Mutating a nanobody against the MmcQ/YjbR family DNA-binding protein of Stomatobaculum longum

This site on the MmcQ/YjbR family DNA-binding protein of Stomatobaculum longum mixes tryptophans, a proline and a methionine with glutamates and lysines, mostly on loops. A binder has to cover the greasy patches without stripping water from nearby charges and leaving them unpaired.

Target sequence: MTRQELFVLAQQKYGTAPEYPWQDDNAVLRRKDNEKWYAVVLKVAASKLGLTETGEIELLNVKCDPVLLASLRTQAGYFPAYHMNKEKWLSVCLGAPALDAAIADLLALSYELTGPKKRG

Starting nanobody: QVQLVESGGGLVQPGRSLRLSCAASGYDIRIIDMAWYRQAPGKQRELVASITPRGSTDYADSVKGRFTISRDNGKNTVYLQMNSLKPEDTAVYYCNVSDTSYWGQGTQVTVSS

Computed backbone of the complex, before any changes:
Amino acid sequence: MTRQELFVLAQQKYGTAPEYPWQDDNAVLRRKDNEKWYAVVLKVAASKLGLTETGEIELLNVKCDPVLLASLRTQAGYFPAYHMNKEKWLSVCLGAPALDAAIADLLALSYELTGPKKRG
Amino acid sequence: QVQLVESGGGLVQPGRSLRLSCAASGYDIRIIDMAWYRQAPGKQRELVASITPRGSTDYADSVKGRFTISRDNGKNTVYLQMNSLKPEDTAVYYCNVSDTSYWGQGTQVTVSS
């Protein structure tokens, strides 16, 4: 899934467009109702992730529950969150079609976890 | 580049007030949450107050009614007004943006007679 495909998916599902809090290509997706960030898209040097490749890769940060986060971060294509709270966020690689279904599910989970809290 | 700079801490007597400031640079403040955390020696860092871009606030129970978070988007700055300070408010206070891993250096608040 590419960055562009992710943004199309988010617009279709949640009516949100990317915003750029660092005034560069690094983007966030925010819920319209409570303004919470539910996705962060970063360009990261591969070497910063412990990879031997040169160049940059794109990461999607999503909020994730602790059990799923602990399980997934040991799998290929996942990392401890880059630049986000590693206890609550998970990084997953963009650009790999094999991860498309997982990314869609993780995005939906992050959107749910960032929703308004209800008491009652 | 991104930077958070806390200021306004100090040594004060119980019952007095302090106002903390956090200057945020490298961010579009209009789309970020701002938060104050504090950490006492030997304790975990805890959330004190947060404020959304639209001004919605949330507070830890221990500070409700005494502390007020506010923001000045024109100055890229968030404030924490701390009234009726108690010895248990003694900590290093940090600001944070939208649950990122970026932190400032912190500002020490010491409440002691």
């Amino acid at each position: 899934m590419t960055r562009q495909e992710l943004f199309v998916l988010a617009q279709q599902k949640y009516g949100t467009a990317p915003e750029y809090p660092w005034q560069d290509d690094n983007a966030v997706l925010r819920r319209k109702d409570n303004e919470k960030w539910y996705a962060v898209v970063l360009k990261v040097a591969a070497s910063k992730l412990g990879l031997t490749e040169t160049g940059e890769i794109e990461l999607l940060n999503v909020k994730c529950d602790p059990v799923l986060l602990a399980s997934l971060r040991t799998q290929a294509g996942y990392f401890p969150a880059y630049h986000m709270n590693k206890e609550k966020w998970l990084s997953v690689c963009l650009g790999a079609p094999a991860l498309d279904a997982a990314i869609a599910d993780l995005l939906a989970l992050s959107y749910e976890l960032t929703g308004p809290k209800k008491r009652g | 580049q991104v930077q958070l700079v806390e200021s306004g801490g100090g040594l004060v007597q119980p019952g007095r007030s302090l106002r903390l400031s956090c200057a945020a640079s490298g961010y579009d403040i209009r789309i970020i949450d701002m938060a104050w955390y504090r950490q006492a020696p030997g304790k975990q860092r805890e959330l004190v107050a947060s404020i959304t871009p639209r001004g919605s606030t949330d507070y830890a129970d221990s500070v409700k009614g005494r502390f007020t978070i506010s923001r000045d988007n024109g100055k890229n700055t968030v404030y924490l007004q701390m009234n009726s300070l108690k010895p248990e408010d003694t900590a290093v206070y940090y600001c944070n943006v939208s649950d990122t891993s970026y932190w400032g250096q912190g500002t020490q608040v010491t409440v002691s007679s």

All structures and binding outcomes here come from computation, and none has been measured. Residues are numbered sequentially along each chain, without an antibody numbering scheme. Each variant is built on and compared with the current lead, which at first is the starting nanobody.

1. D28E+T52E. In CDR1, D28 rests on target P21 and shares a backbone hydrogen bond with it, while T52 in CDR2 hydrogen-bonds to target E35. The variant is predicted to bind more weakly and is dropped. E28 keeps the backbone bond and adds one to target Q23, and E52 forms a salt bridge with target K36. These gains may not repay the lost packing on P21 and hydrogen bonding to E35.

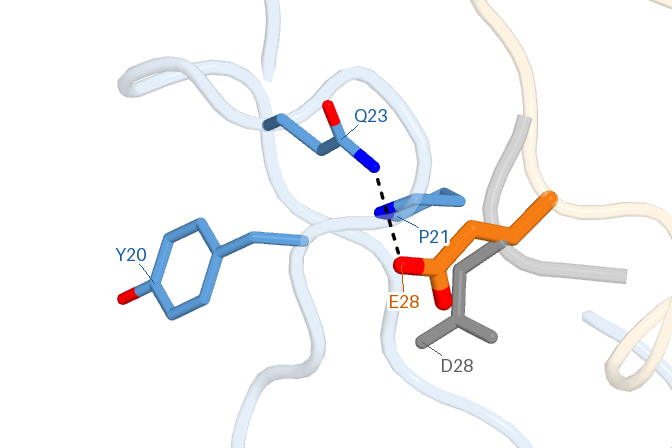
D28E beside target Y20, P21 and Q23, with the old side chain gray, the new one orange and the target's residues blue. Each close-up shows one of several predicted models, with close polar atoms joined by dashes; the text goes by what most predictions agree on, which may be fewer bonds.

2. G26F+T100H. G26 in CDR1 only grazes target P21 and W22, and T100 in CDR3 lies against target M84. Predicted binding is much weaker, so the current lead stays. The nanobody cannot be placed reliably, which leaves no contacts to show whether one new ring or both are responsible.

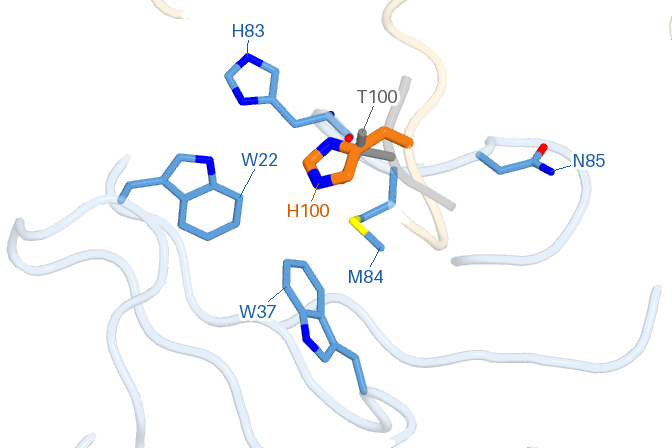
T100H, overlaid on the current lead's pose, near target W22, W37, H83, M84 and N85.

3. P53R+R54N+S101I. P53 and R54 in CDR2 both touch target E35, with R54 forming a salt bridge to it and bonding to the backbone of target K32 and D33. S101 in CDR3 bonds to target H83 and touches M84. This combination is expected to bind far more weakly and is set aside. No dependable pose emerges, but losing arginine's charge and reach is a plausible cost.

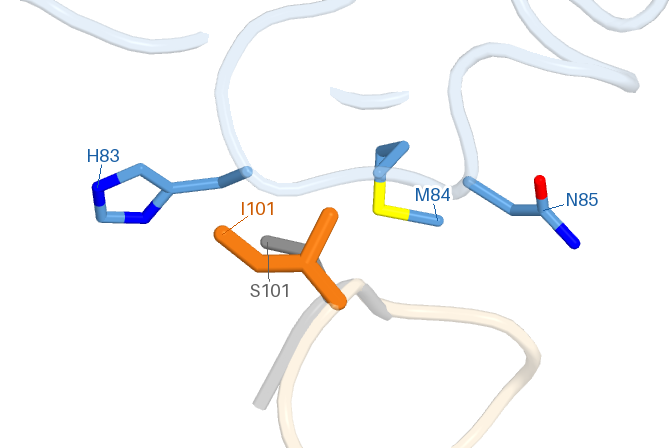
S101I with target H83, M84 and N85.

4. I32F+R54Q+S101H. I32 in CDR1 leans on target W37, R54 holds the target loop around E35, and S101 sits against target H83 and M84. Modelled binding falls sharply, and nothing is kept. The new contacts are uncertain. Glutamine cannot reproduce arginine's salt bridge, though either added ring could also interfere.

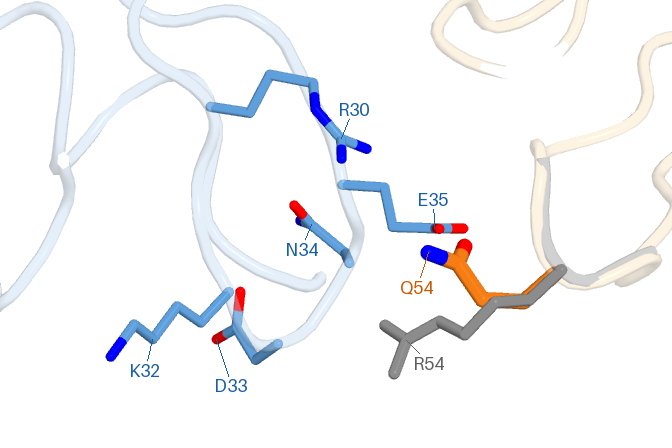
R54Q, overlaid on the current lead's pose, near target R30 and K32 through E35.

5. D28Y+I32F. The original side chains contact target P21 and W37, respectively. The pair is predicted to bind much more weakly and is discarded. Crowding of CDR1 by the larger side chains is possible, but without a trustworthy pose this remains a guess.

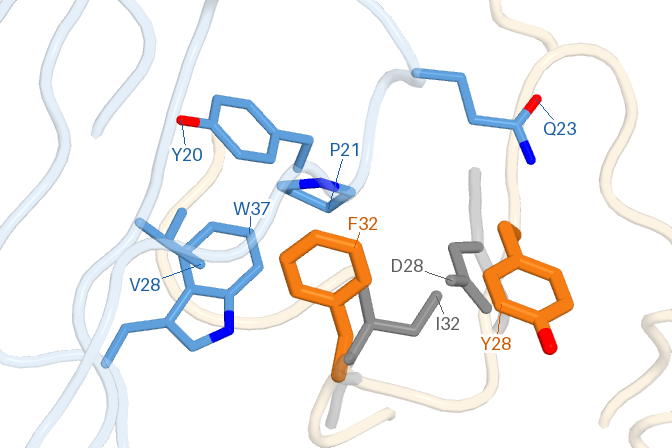
D28Y+I32F, overlaid on the current lead's pose, near target P21, Q23 and W37.

6. I31Y. In CDR1, I31 nestles against target E19, P21 and R30 and makes a backbone hydrogen bond to target W37. The result is a large loss of predicted binding, and the current lead stands. The model settles on no clear arrangement, which suggests that the loop, with its present neighbors, does not accommodate the larger ring.

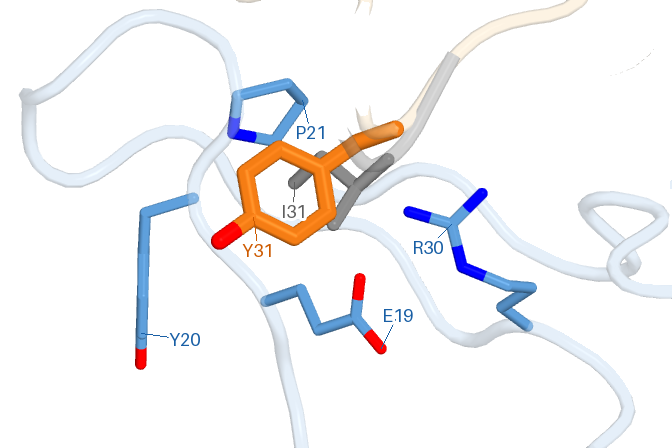
I31Y among target E19, Y20, P21 and R30.

7. Y27P. Y27 in CDR1 lies against target W22. With proline, the nanobody is expected to bind far more weakly, so the mutation is left out. Its placement is unresolved. Proline removes both the aromatic ring and the backbone NH, and its rigidity may distort the loop.

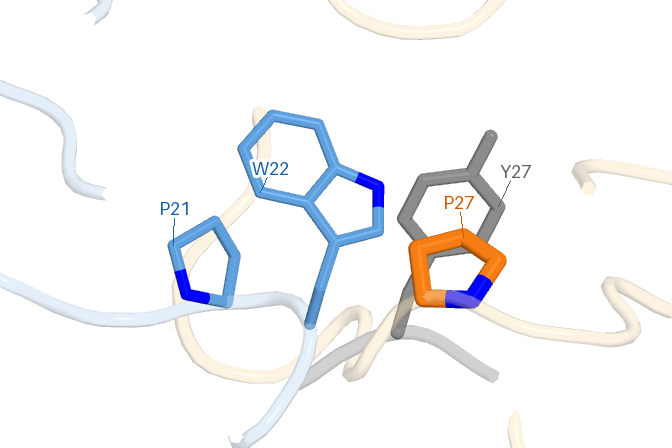
Y27P next to target P21 and W22.

8. P53A. The proline ring rests on target E35. This variant is predicted to bind more weakly and is not retained. A53 only brushes target R30 and E35, and binder R54 loses its bond to the backbone of target K32. Alanine probably offers too little surface, and may support the CDR2 turn less well.

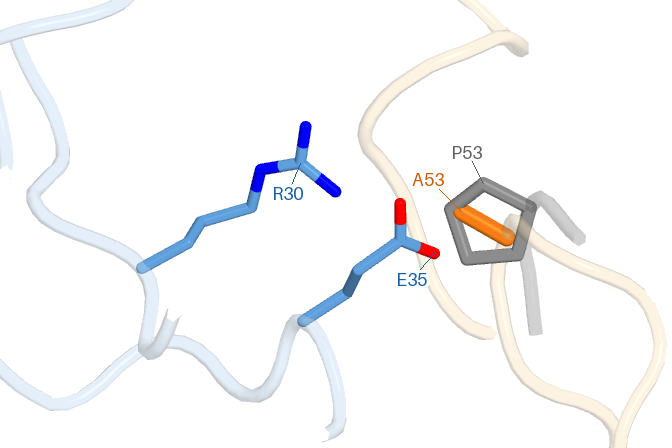
P53A with target R30 and E35.

9. Y27V+P53I. Y27 covers target W22, and P53 meets target E35. Computed binding is far weaker, leaving the current lead unchanged. Both replacements are branched near the backbone and could alter loop shape, but there is no reliable complex from which to separate their effects.

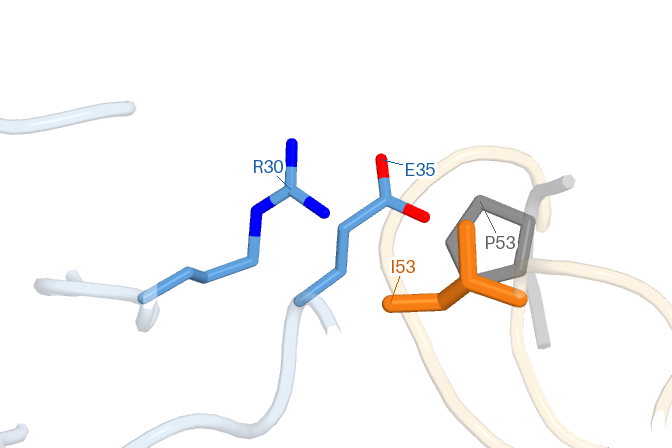
P53I beside target R30 and E35.

10. G26N+D28T+P53K. G26 skims target P21 and W22, D28 contacts P21, and P53 touches target E35. Together the mutations are predicted to weaken binding greatly, and all are dropped. A lysine near E35 looks attractive, but target R30 is also close and could repel it. The pose is too uncertain to confirm either interaction.

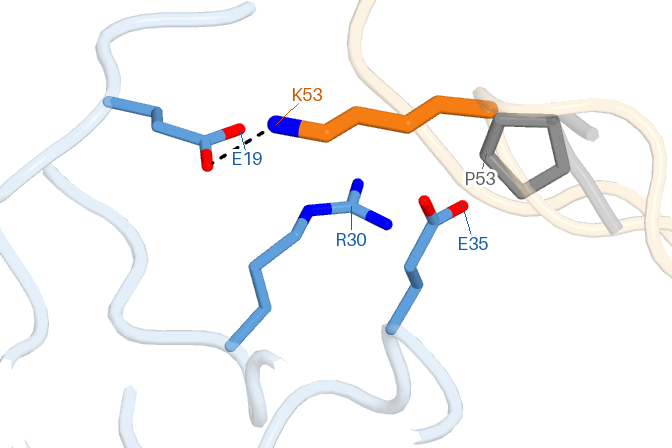
P53K near target E19, R30 and E35.

11. S101E+Y102F. Both CDR3 residues touch and hydrogen-bond to target H83, and S101 also contacts target M84. The variant is predicted to bind more tightly and becomes the current lead. E101 preserves the backbone pairing and the packing while adding a salt bridge to target K86. F102 gives up tyrosine's hydrogen bond but stays against H83. The new charge pair is a plausible benefit, although neither mutation is tested alone.

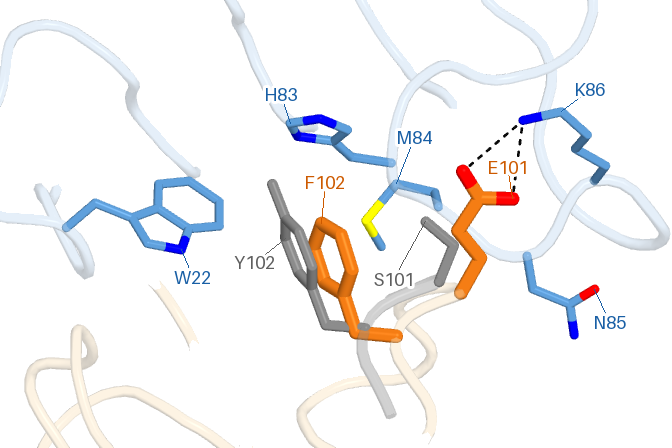
S101E+Y102F with target W22 and H83 through K86.

12. P53T. Proline still lies against target E35. Predicted binding weakens, so variant 11 remains the current lead. T53 gains a hydrogen bond to E35, but neighboring binder T52 loses its own, and the proline's packing disappears. In this setting the mutation seems merely to relocate a bond while giving up contact surface.

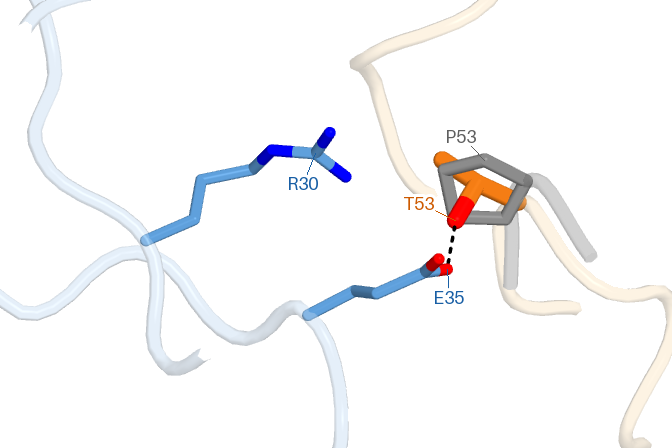
P53T next to target R30 and E35.

13. D58L+D99F+T100I. D58 in CDR2 pairs with target K117. In CDR3, D99 hydrogen-bonds to target N85 and W89, and T100 touches target M84. The nanobody is now modelled to bind much more weakly, and the set is rejected. No credible pose results. The hydrophobic replacements cannot supply the aspartates' polar side-chain interactions, which may account for the loss.

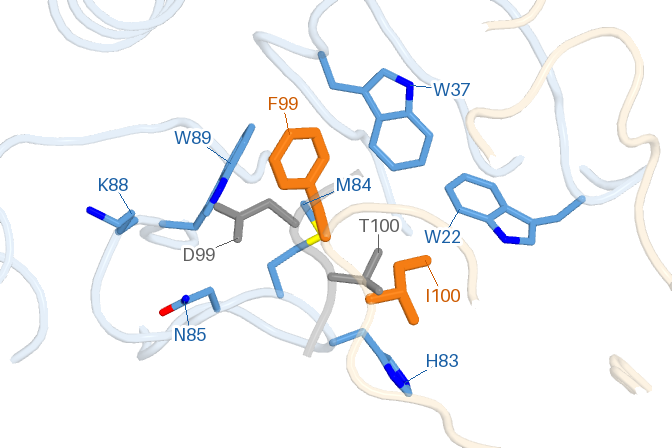
D99F+T100I among target W22, W37, M84, N85 and W89.

14. Y27I+I31Y+I32S. Within CDR1, Y27 contacts target W22, I31 touches target E19, Y20, P21 and R30, and I32 rests on target W37. Tighter binding is predicted, making this the current lead. I27 spans P21 and W22, Y31 lies against E19, P21 and R30 and keeps the backbone bond to W37, and S32 hardly reaches W37. Since I31Y alone fares badly in variant 6, smaller neighbors may make room for the ring, though CDR3 also differs between the backgrounds. The gain comes despite losing the links from binder T52 to target E35 and from binder D58 to target K117.

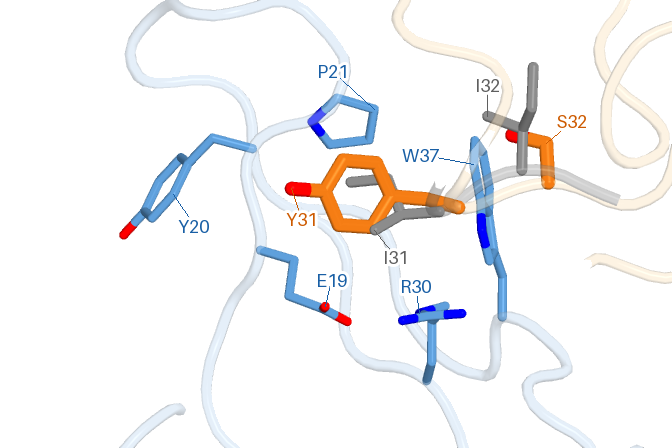
I31Y+I32S with target E19, Y20, P21, R30 and W37.

15. I27V+Y31N. I27 covers target P21 and W22, while Y31 lies across target E19, P21 and R30. The pair is expected to bind far more weakly and is not kept. V27 retains the same partners, and N31 hydrogen-bonds to E19 and R30, but neither N31 nor binder D28 packs against P21. The new polar bonds apparently cannot make up for thinner coverage of this patch.

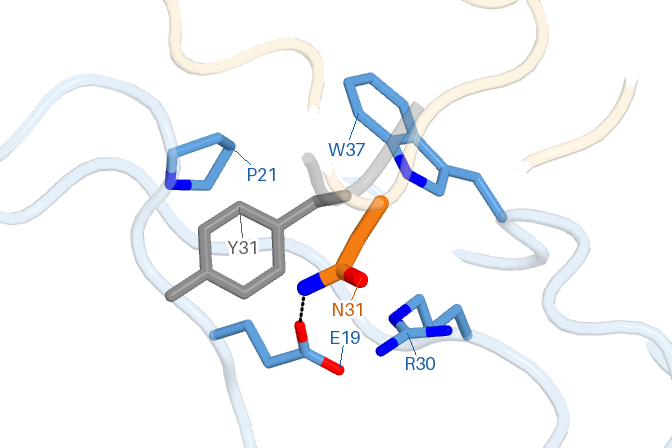
Y31N near target E19, P21, R30 and W37.

16. G26A+Y31E. G26 is at the edge of target W22, and Y31 occupies the patch formed by target E19, P21 and R30. Predicted affinity drops steeply, so variant 14 stays in place. No pose is convincing. Glutamate might be repelled by E19 despite the nearby R30, and alanine might restrict a backbone shape that glycine allows.

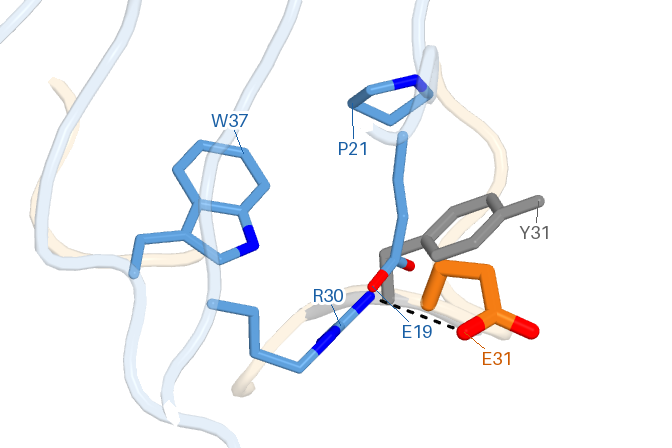
Y31E among target E19, P21, R30 and W37.

17. P53T. The mutation is now made on variant 14, where proline again rests on target E35. It is predicted to bind much more tightly and becomes the current lead. T53 both hydrogen-bonds to E35 and packs against it. Unlike in variant 12, binder T52 has no bond to E35 left to lose, so the new one may be a net gain. Elsewhere, binder S32 settles onto target W37 and binder D99 onto target W89, while Y31 eases off target R30, S98 leaves W37, and D99 loses a hydrogen bond to target N85. A broader reseating may therefore contribute.

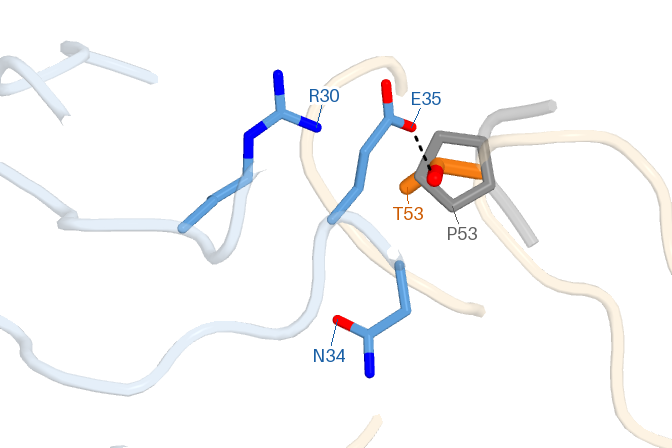
P53T with target R30, N34 and E35.

18. T100Y. T100 sits against target W37 and M84. The model predicts weaker binding, and threonine is retained. Y100 keeps M84 and reaches target W22 with packing and a hydrogen bond, while binder D99 gains a salt bridge to target K63. However, position 100 leaves W37, and binder E101 no longer packs against target M84 and K86. The ring may gain its contacts by displacing more useful ones.

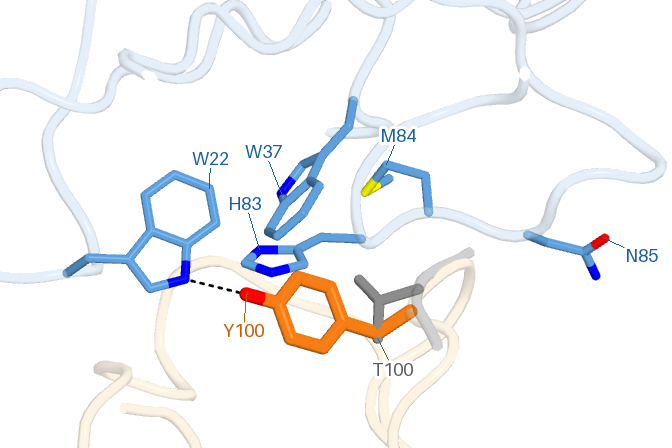
T100Y beside target W22, W37, H83, M84 and N85.

19. Y31T+T53P. Y31 contacts target E19 and P21, and T53 touches and bonds to target E35. This variant is predicted to bind far more weakly and is discarded. T31 touches E19 and target R30 but misses P21, P53 loses the hydrogen bond, and binder R54 lets go of the backbone of target K32 and D33. Both loops probably share in the loss.

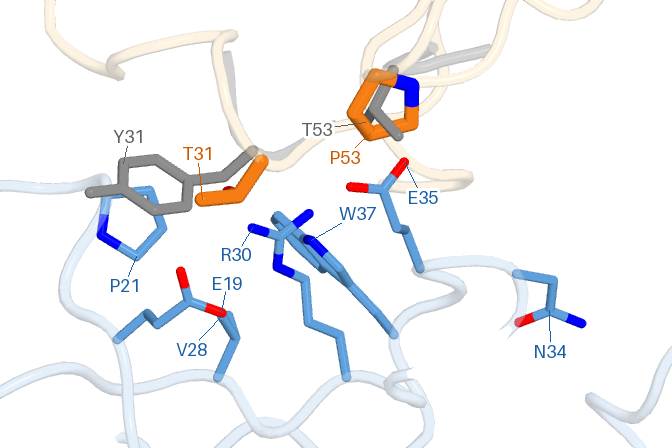
Y31T+T53P with target E19, P21, R30, E35 and W37.

The best design overall is variant 17, which carries Y27I+I31Y+I32S+P53T+S101E+Y102F and is predicted to bind much more tightly than the starting nanobody.

Final sequence: QVQLVESGGGLVQPGRSLRLSCAASGIDIRYSDMAWYRQAPGKQRELVASITTRGSTDYADSVKGRFTISRDNGKNTVYLQMNSLKPEDTAVYYCNVSDTEFWGQGTQVTVSS

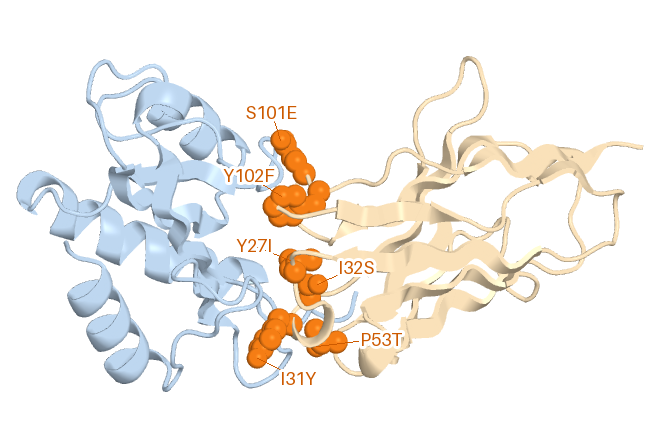
The final complex, with the target pale blue, the binder pale orange and the side chains that differ from the start as orange spheres.

For this target, the predictions favor a CDR1 that covers target P21, W22 and W37. Isoleucine at binder position 27, tyrosine at 31 and a small serine at 32 work as a set, with backbone hydrogen bonds from positions 28 and 31. Charged partners surround this patch: binder D33 pairs with target K36, R54 with target E35, and E101 with target K86. Threonine suits position 53 when it can both touch and hydrogen-bond to E35. In CDR3, the favored arrangement has D99 and E101 pairing with the backbone of target N85 and H83, a compact T100 against target W37 and M84, and an aromatic ring at 102 on H83.

The predictions disfavor proline at 27, alanine at 53 and tyrosine at 100. Combinations that replace R54 or D99, put phenylalanine at 32, or put a smaller polar residue at 31 also fare badly, although those mutations are never isolated. Tyrosine at 31 and threonine at 53 are favored only in the remodelled CDR1 background, so avoid carrying either over without it.